Client: My target is bacterial peptide deformylase: MSEQPAATTEHPVAAWSEDDLGVEGRVLDVVRAPAVVLSTVGEPVDPCSPDSVQLAADLVATMRVSPGCVGLAAPQVGVSAQMFCVDVSEHPKTRGHHGTFVLCNAEVVASSRNEKAREGCMSVPDLTGDVKRASRLTVRGRLPGTGEEVEIETSAFEARALQHEIDHCQGLLFVDRAAGAHAIYSRKTYL

My starting design is a 63-residue minibinder: SLYDLLMNAINKIFFNDDDDDDDDDDEESRVIKFRILLFLIKLIHRLFGIDDDDDDDDDNYYF

Where do they meet?

Consultant: The binder's first helix lies against target A181, and its second runs past target P34, V175 and I184. An acidic loop pairs with target K93, R118 and K188. The binder's tail, Y61 to F63, hydrogen-bonds to target backbone and ends in a pocket lined by target V70, F157 and H164. All structures and binding changes here are computed predictions, not measurements.

Client: Take the best design so far as the parent sequence. Before I order I10V with K42L, does that hurt binding?

Consultant: Yes, predicted binding suffers. V10 still touches target A181, but leucine cannot keep K42's salt bridge to target D126, and binder D52 loses a backbone hydrogen bond to target S186. Either mutation could be responsible.

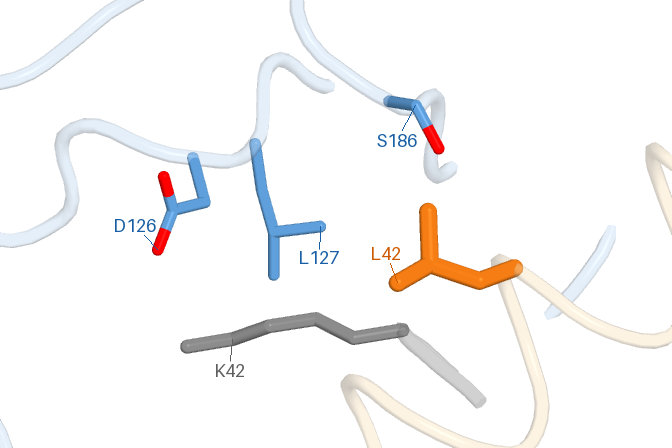
K42L near target D126, L127 and S186, with the old side chain gray, the new one orange and target residues blue. Only one of the repeated predictions is pictured each time, with dashes for its possible hydrogen bonds; the discussion ignores those that don't recur across predictions.

Client: Would I10L with F15L compromise the binder's hold?

Consultant: Yes, severely, by this prediction. In the parent sequence, both residues rest against target A181, and F15 also covers target G180. The variant cannot be placed reliably, so I can only infer that leucines fit this patch poorly.

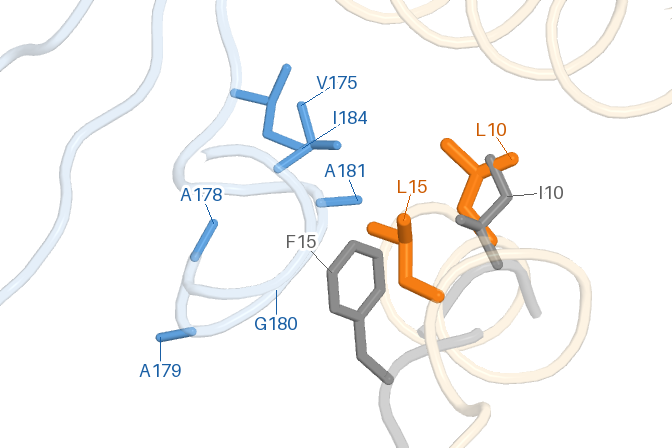
F15L and I10L near target G180, A181 and I184.

Client: Would R30H with Y62F make the binder better?

Consultant: Probably not; predicted binding looks unchanged. H30 trades arginine's hydrogen bonds to the backbone of target S39 and G171 for bonds to target S39 and D176. F62 keeps tyrosine's contacts, suggesting the hydroxyl is dispensable.

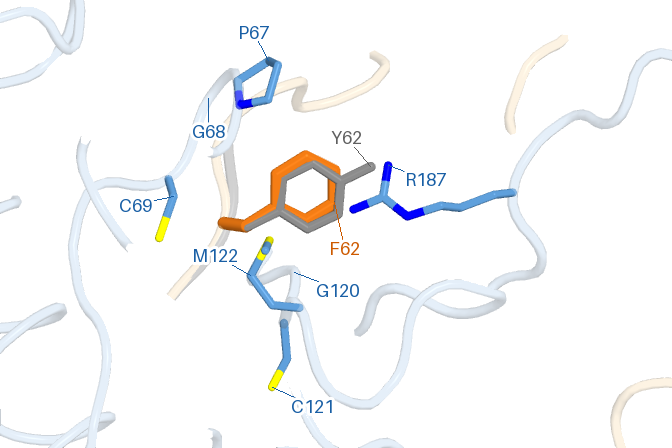
Y62F beside target G68, C121, M122 and R187.

Client: Describe how the variant with I10T and R30M compares with the parent sequence.

Consultant: It is predicted to bind more weakly. Threonine adds polarity where I10 meets target A181, and methionine cannot donate R30's hydrogen bonds. Without a dependable pose, both explanations remain inferences.

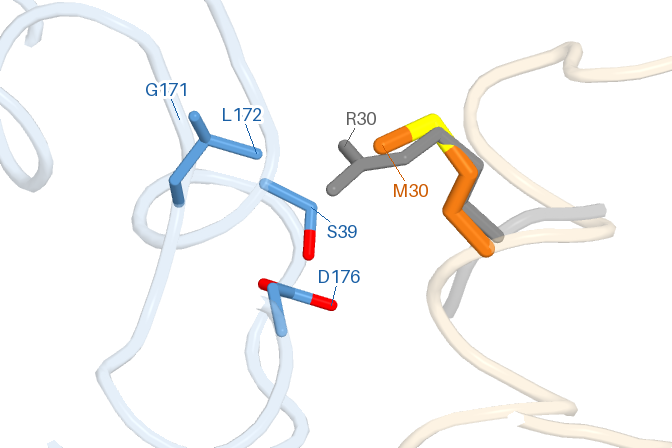
R30M, overlaid on the parent pose, near target S39, G171 and D176.

Client: True or false: N11F with D59W would cost some binding.

Consultant: True; the expected loss is large. These aromatic side chains cannot reproduce N11's hydrogen bond to target A181's backbone and D59's salt bridge to target R118. Their bulk may also interfere, but where they settle is uncertain.

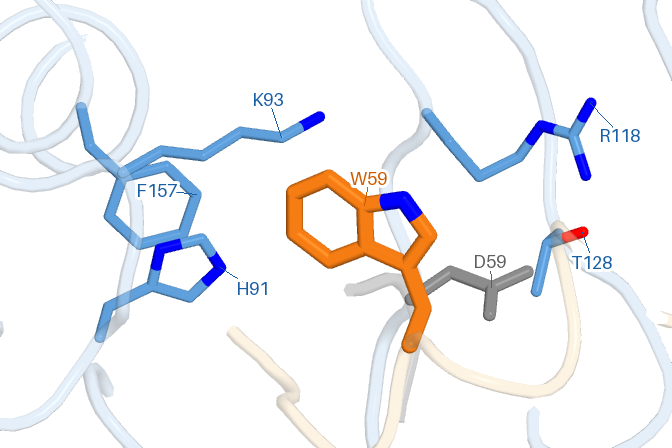
D59W near target K93, R118 and T128.

Client: Before F15H with H45Y goes on the order sheet, does it hurt binding?

Consultant: Yes, modelled binding suffers badly. Binder H45 hydrogen-bonds to both the backbone and side chain of target S186, an arrangement the longer tyrosine may not fit. H15 also puts a more polar ring where F15 covers target A181. No trustworthy pose settles which matters.

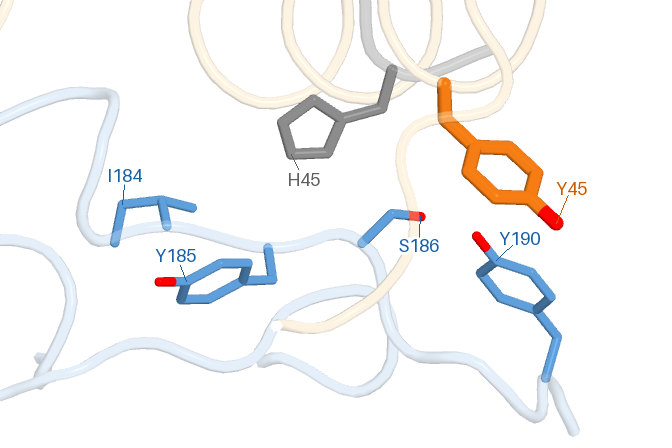
H45Y beside target I184, Y185 and S186.

Client: Would R30Y with D58Q loosen the hold?

Consultant: Yes, the predicted hold weakens. Glutamine lacks the charge that pairs D58 with target K93, and tyrosine may not reproduce R30's bonds to target backbone. The variant's placement is too uncertain to confirm either.

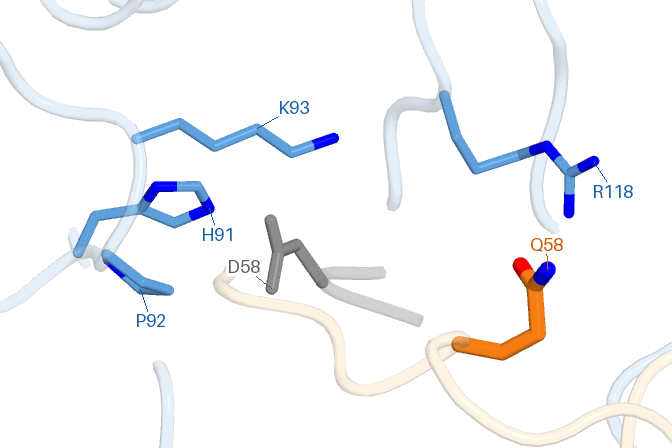
D58Q, overlaid on the parent pose, near target H91 and K93.

Client: Would D52R with N60H improve the binder?

Consultant: Probably not; the prediction is about the same. R52 replaces a salt bridge to target R118 with a nearby like charge, while H60 reaches target Y190 from a previously little-used position. That might compensate, but the contacts don't clearly explain the tolerance.

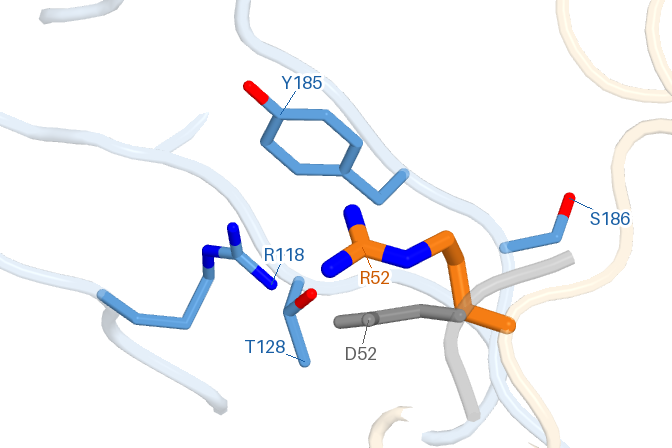
D52R near target R118, Y185 and S186.

Client: How does the variant with F15Y and R35H compare?

Consultant: It is expected to bind much as the parent sequence does. Y15 keeps its packing, reaches target A178 and hydrogen-bonds to target V175's backbone, without evident benefit. H35 touches target P34, as arginine does.

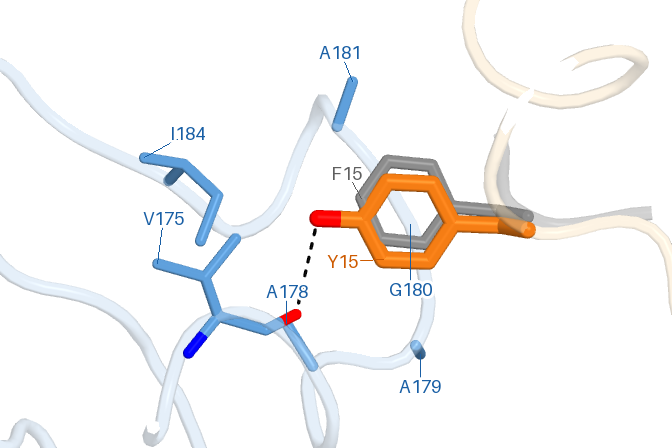
F15Y beside target V175, A178, G180 and A181.

Client: True or false: M7Y with Y61N would sacrifice some binding.

Consultant: True, and the computed drop is steep. Binder Y61 nestles among target G68, V70, H91 and P92, a space asparagine probably underfills. Tyrosine may also crowd M7's place against target A181. The variant has no reliable pose to check.

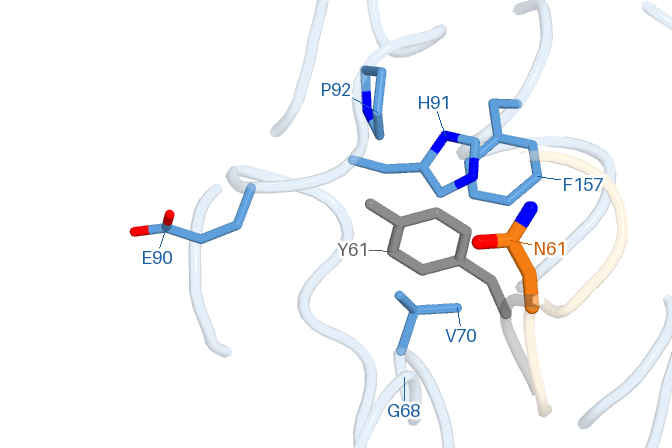
Y61N among target G68, V70, H91 and P92.

Client: Before I order I41L with Y62F, does binding suffer?

Consultant: No, the prediction is essentially neutral. L41 keeps isoleucine's contact with target I184 and adds target A181. F62 again preserves the backbone bonds to target G68 and V70, which need no hydroxyl.

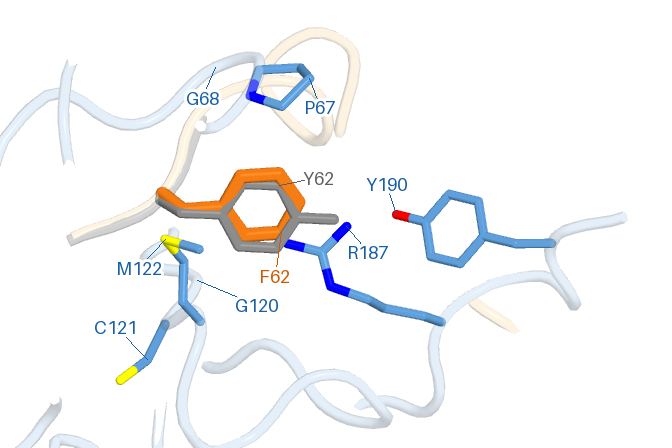
Y62F near target G68, M122 and R187.

Client: Would D59S with F63L compromise the hold?

Consultant: Unlikely; the modelled hold stays about the same. S59 gives up the salt bridge to target R118 but keeps its backbone bond to target R187. L63 loses target V70, Q76 and M122 yet still lies against target F157, R160, A161 and H164, so leucine apparently fills enough of the pocket.

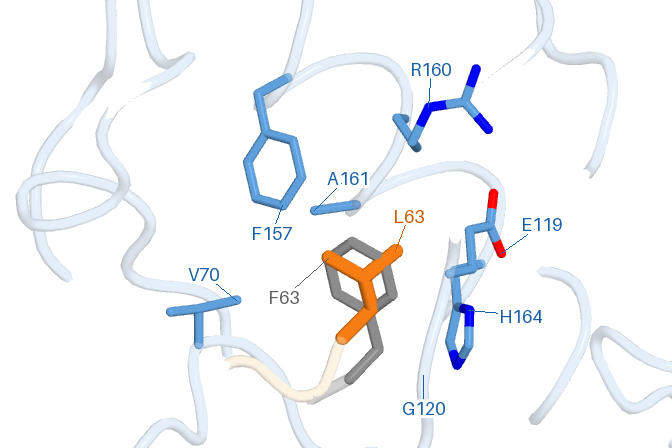
F63L among target V70, F157, R160 and H164.

Client: Would R35E with D59N make it better?

Consultant: Probably not; computed binding looks unchanged. E35 still touches target P34 despite its reversed charge. N59 loses the bridge to target R118 and keeps the backbone bond to target R187, again suggesting this charge is optional.

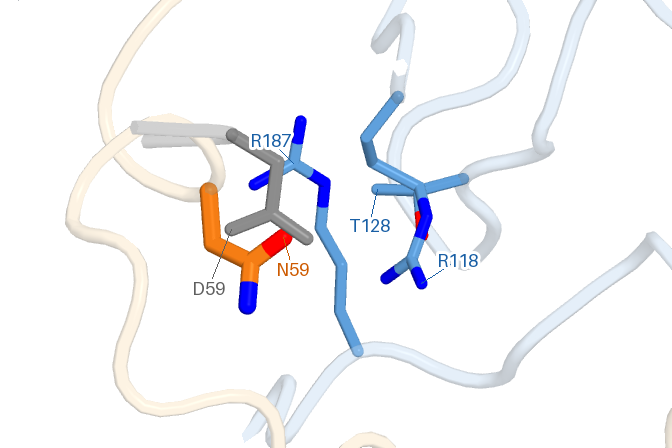
D59N near target R118, T128 and R187.

Client: Describe how the variant with K42E and D58A binds.

Consultant: More weakly, in the prediction, so the starting design remains the parent sequence. Salt bridges to target D126 and K93 both disappear. E42 only grazes the target, and A58's new contacts with target R118, T128 and R187 apparently don't compensate.

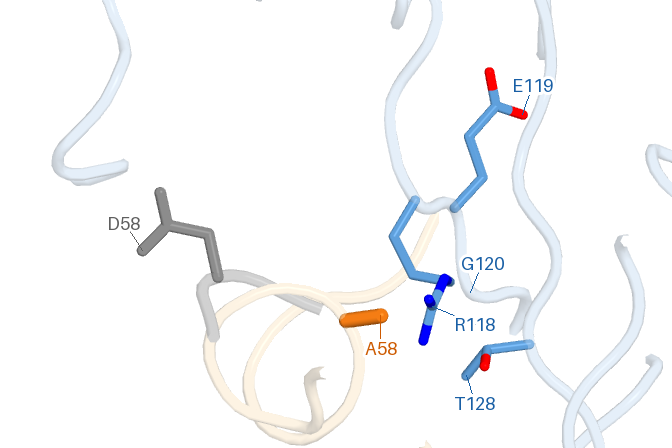
D58A near target R118 and T128, with the old binder overlaid on the new pose.

Client: True or false: F15W with I41F would cost some binding.

Consultant: False; predicted binding improves greatly, and this becomes the parent sequence. W15 keeps target G180 and A181, adds target V175 and A178, and hydrogen-bonds to the latter's backbone. F41 extends from target I184 to L127 and A181. Larger rings plausibly cover this nonpolar patch better, though neither earns the credit alone. Binder K33 gains a salt bridge to target D176, while binder K42 loses its bridge to target D126, so that pairing seems dispensable here.

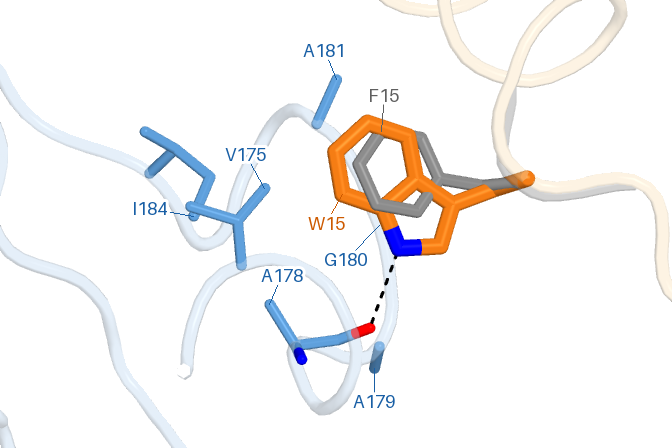
F15W beside target V175, A178, G180 and A181.

Client: Before I add E27K with D58N to the order, does it hurt?

Consultant: No, it is predicted to be neutral. K27 keeps target V36 and T40 and adds S39. N58 loses the bridge to target K93, but retains a hydrogen bond to target H91 and picks up target R118 and F157.

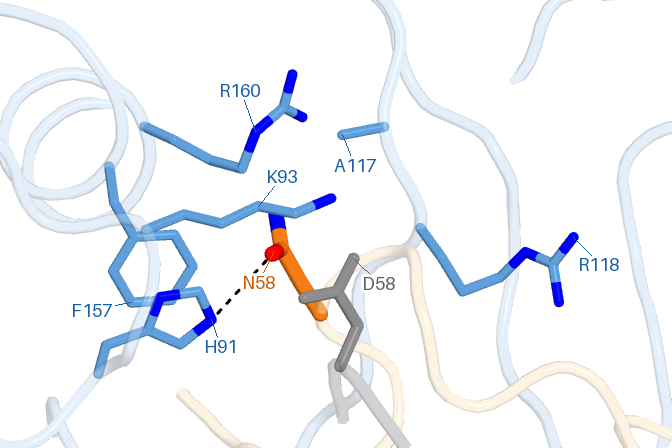
D58N near target H91, K93, R118 and F157.

Client: Would N8Y with D58W weaken the hold?

Consultant: Yes, a weaker hold is expected. Binder position 8 makes little contact either way. W58 leaves target H91 and K93 for R118 and E119, and binder K33's bridge to target D176 disappears. The bulky ring may be shifting the interface.

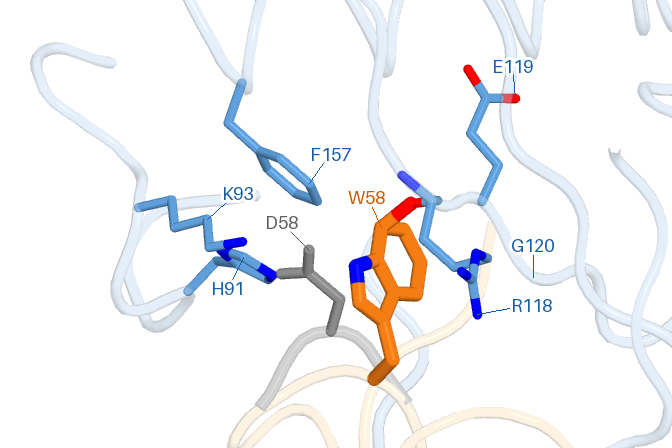
D58W near target H91, K93, R118 and E119.

Client: Would D23R with D51Y make the binder better?

Consultant: Probably, yes; predicted binding improves, and both mutations carry forward. Y51 keeps aspartate's contact with target K188 and adds target S186, with which binder I50 gains a backbone hydrogen bond. The ring may steady this loop. Neither D23 nor R23 makes lasting contact, though an indirect charge effect is possible.

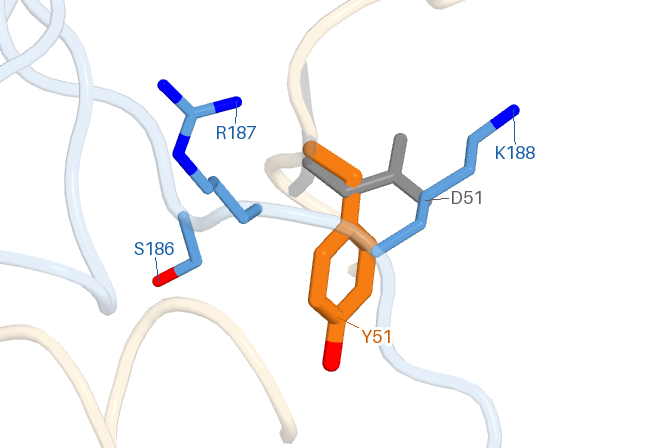
D51Y beside target S186, R187 and K188.

Client: Which design comes out best?

Consultant: The one carrying F15W, D23R, I41F and D51Y, predicted to bind far better than the start, with a confidently modelled interface: SLYDLLMNAINKIFWNDDDDDDRDDDEESRVIKFRILLFLFKLIHRLFGIYDDDDDDDDNYYF

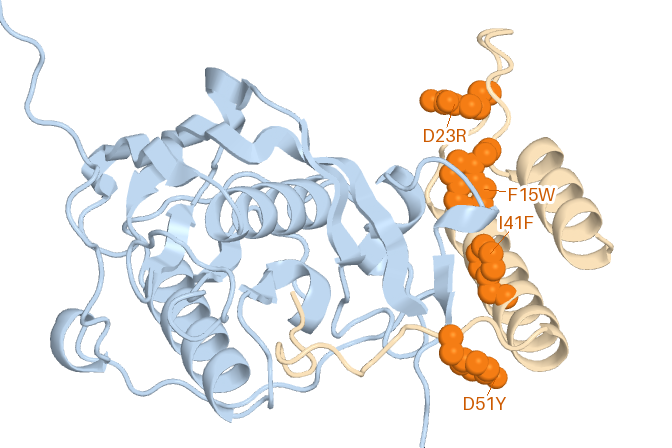
The final complex, with the target pale blue, the binder pale orange and mutated side chains as orange spheres.

Client: So what does this target want from a binder?

Consultant: The predictions favor large aromatics at binder positions 15 and 41, covering the nonpolar target surface around L127, V175, A181 and I184. They also favor binder H45 and Y51 along the target strand at S186, and a tail anchored by backbone hydrogen bonds, with Y61, an aromatic at 62 and phenylalanine or leucine at 63.

Individual salt bridges from the acidic loop appear negotiable. Avoid smaller residues at binder positions 15 and 61, tryptophan at 58 or 59, and replacing I10 or K42, and be wary of bulky rings at 7, 11 and 45. Every variant pairs two mutations, so each of these single-position preferences is an inference.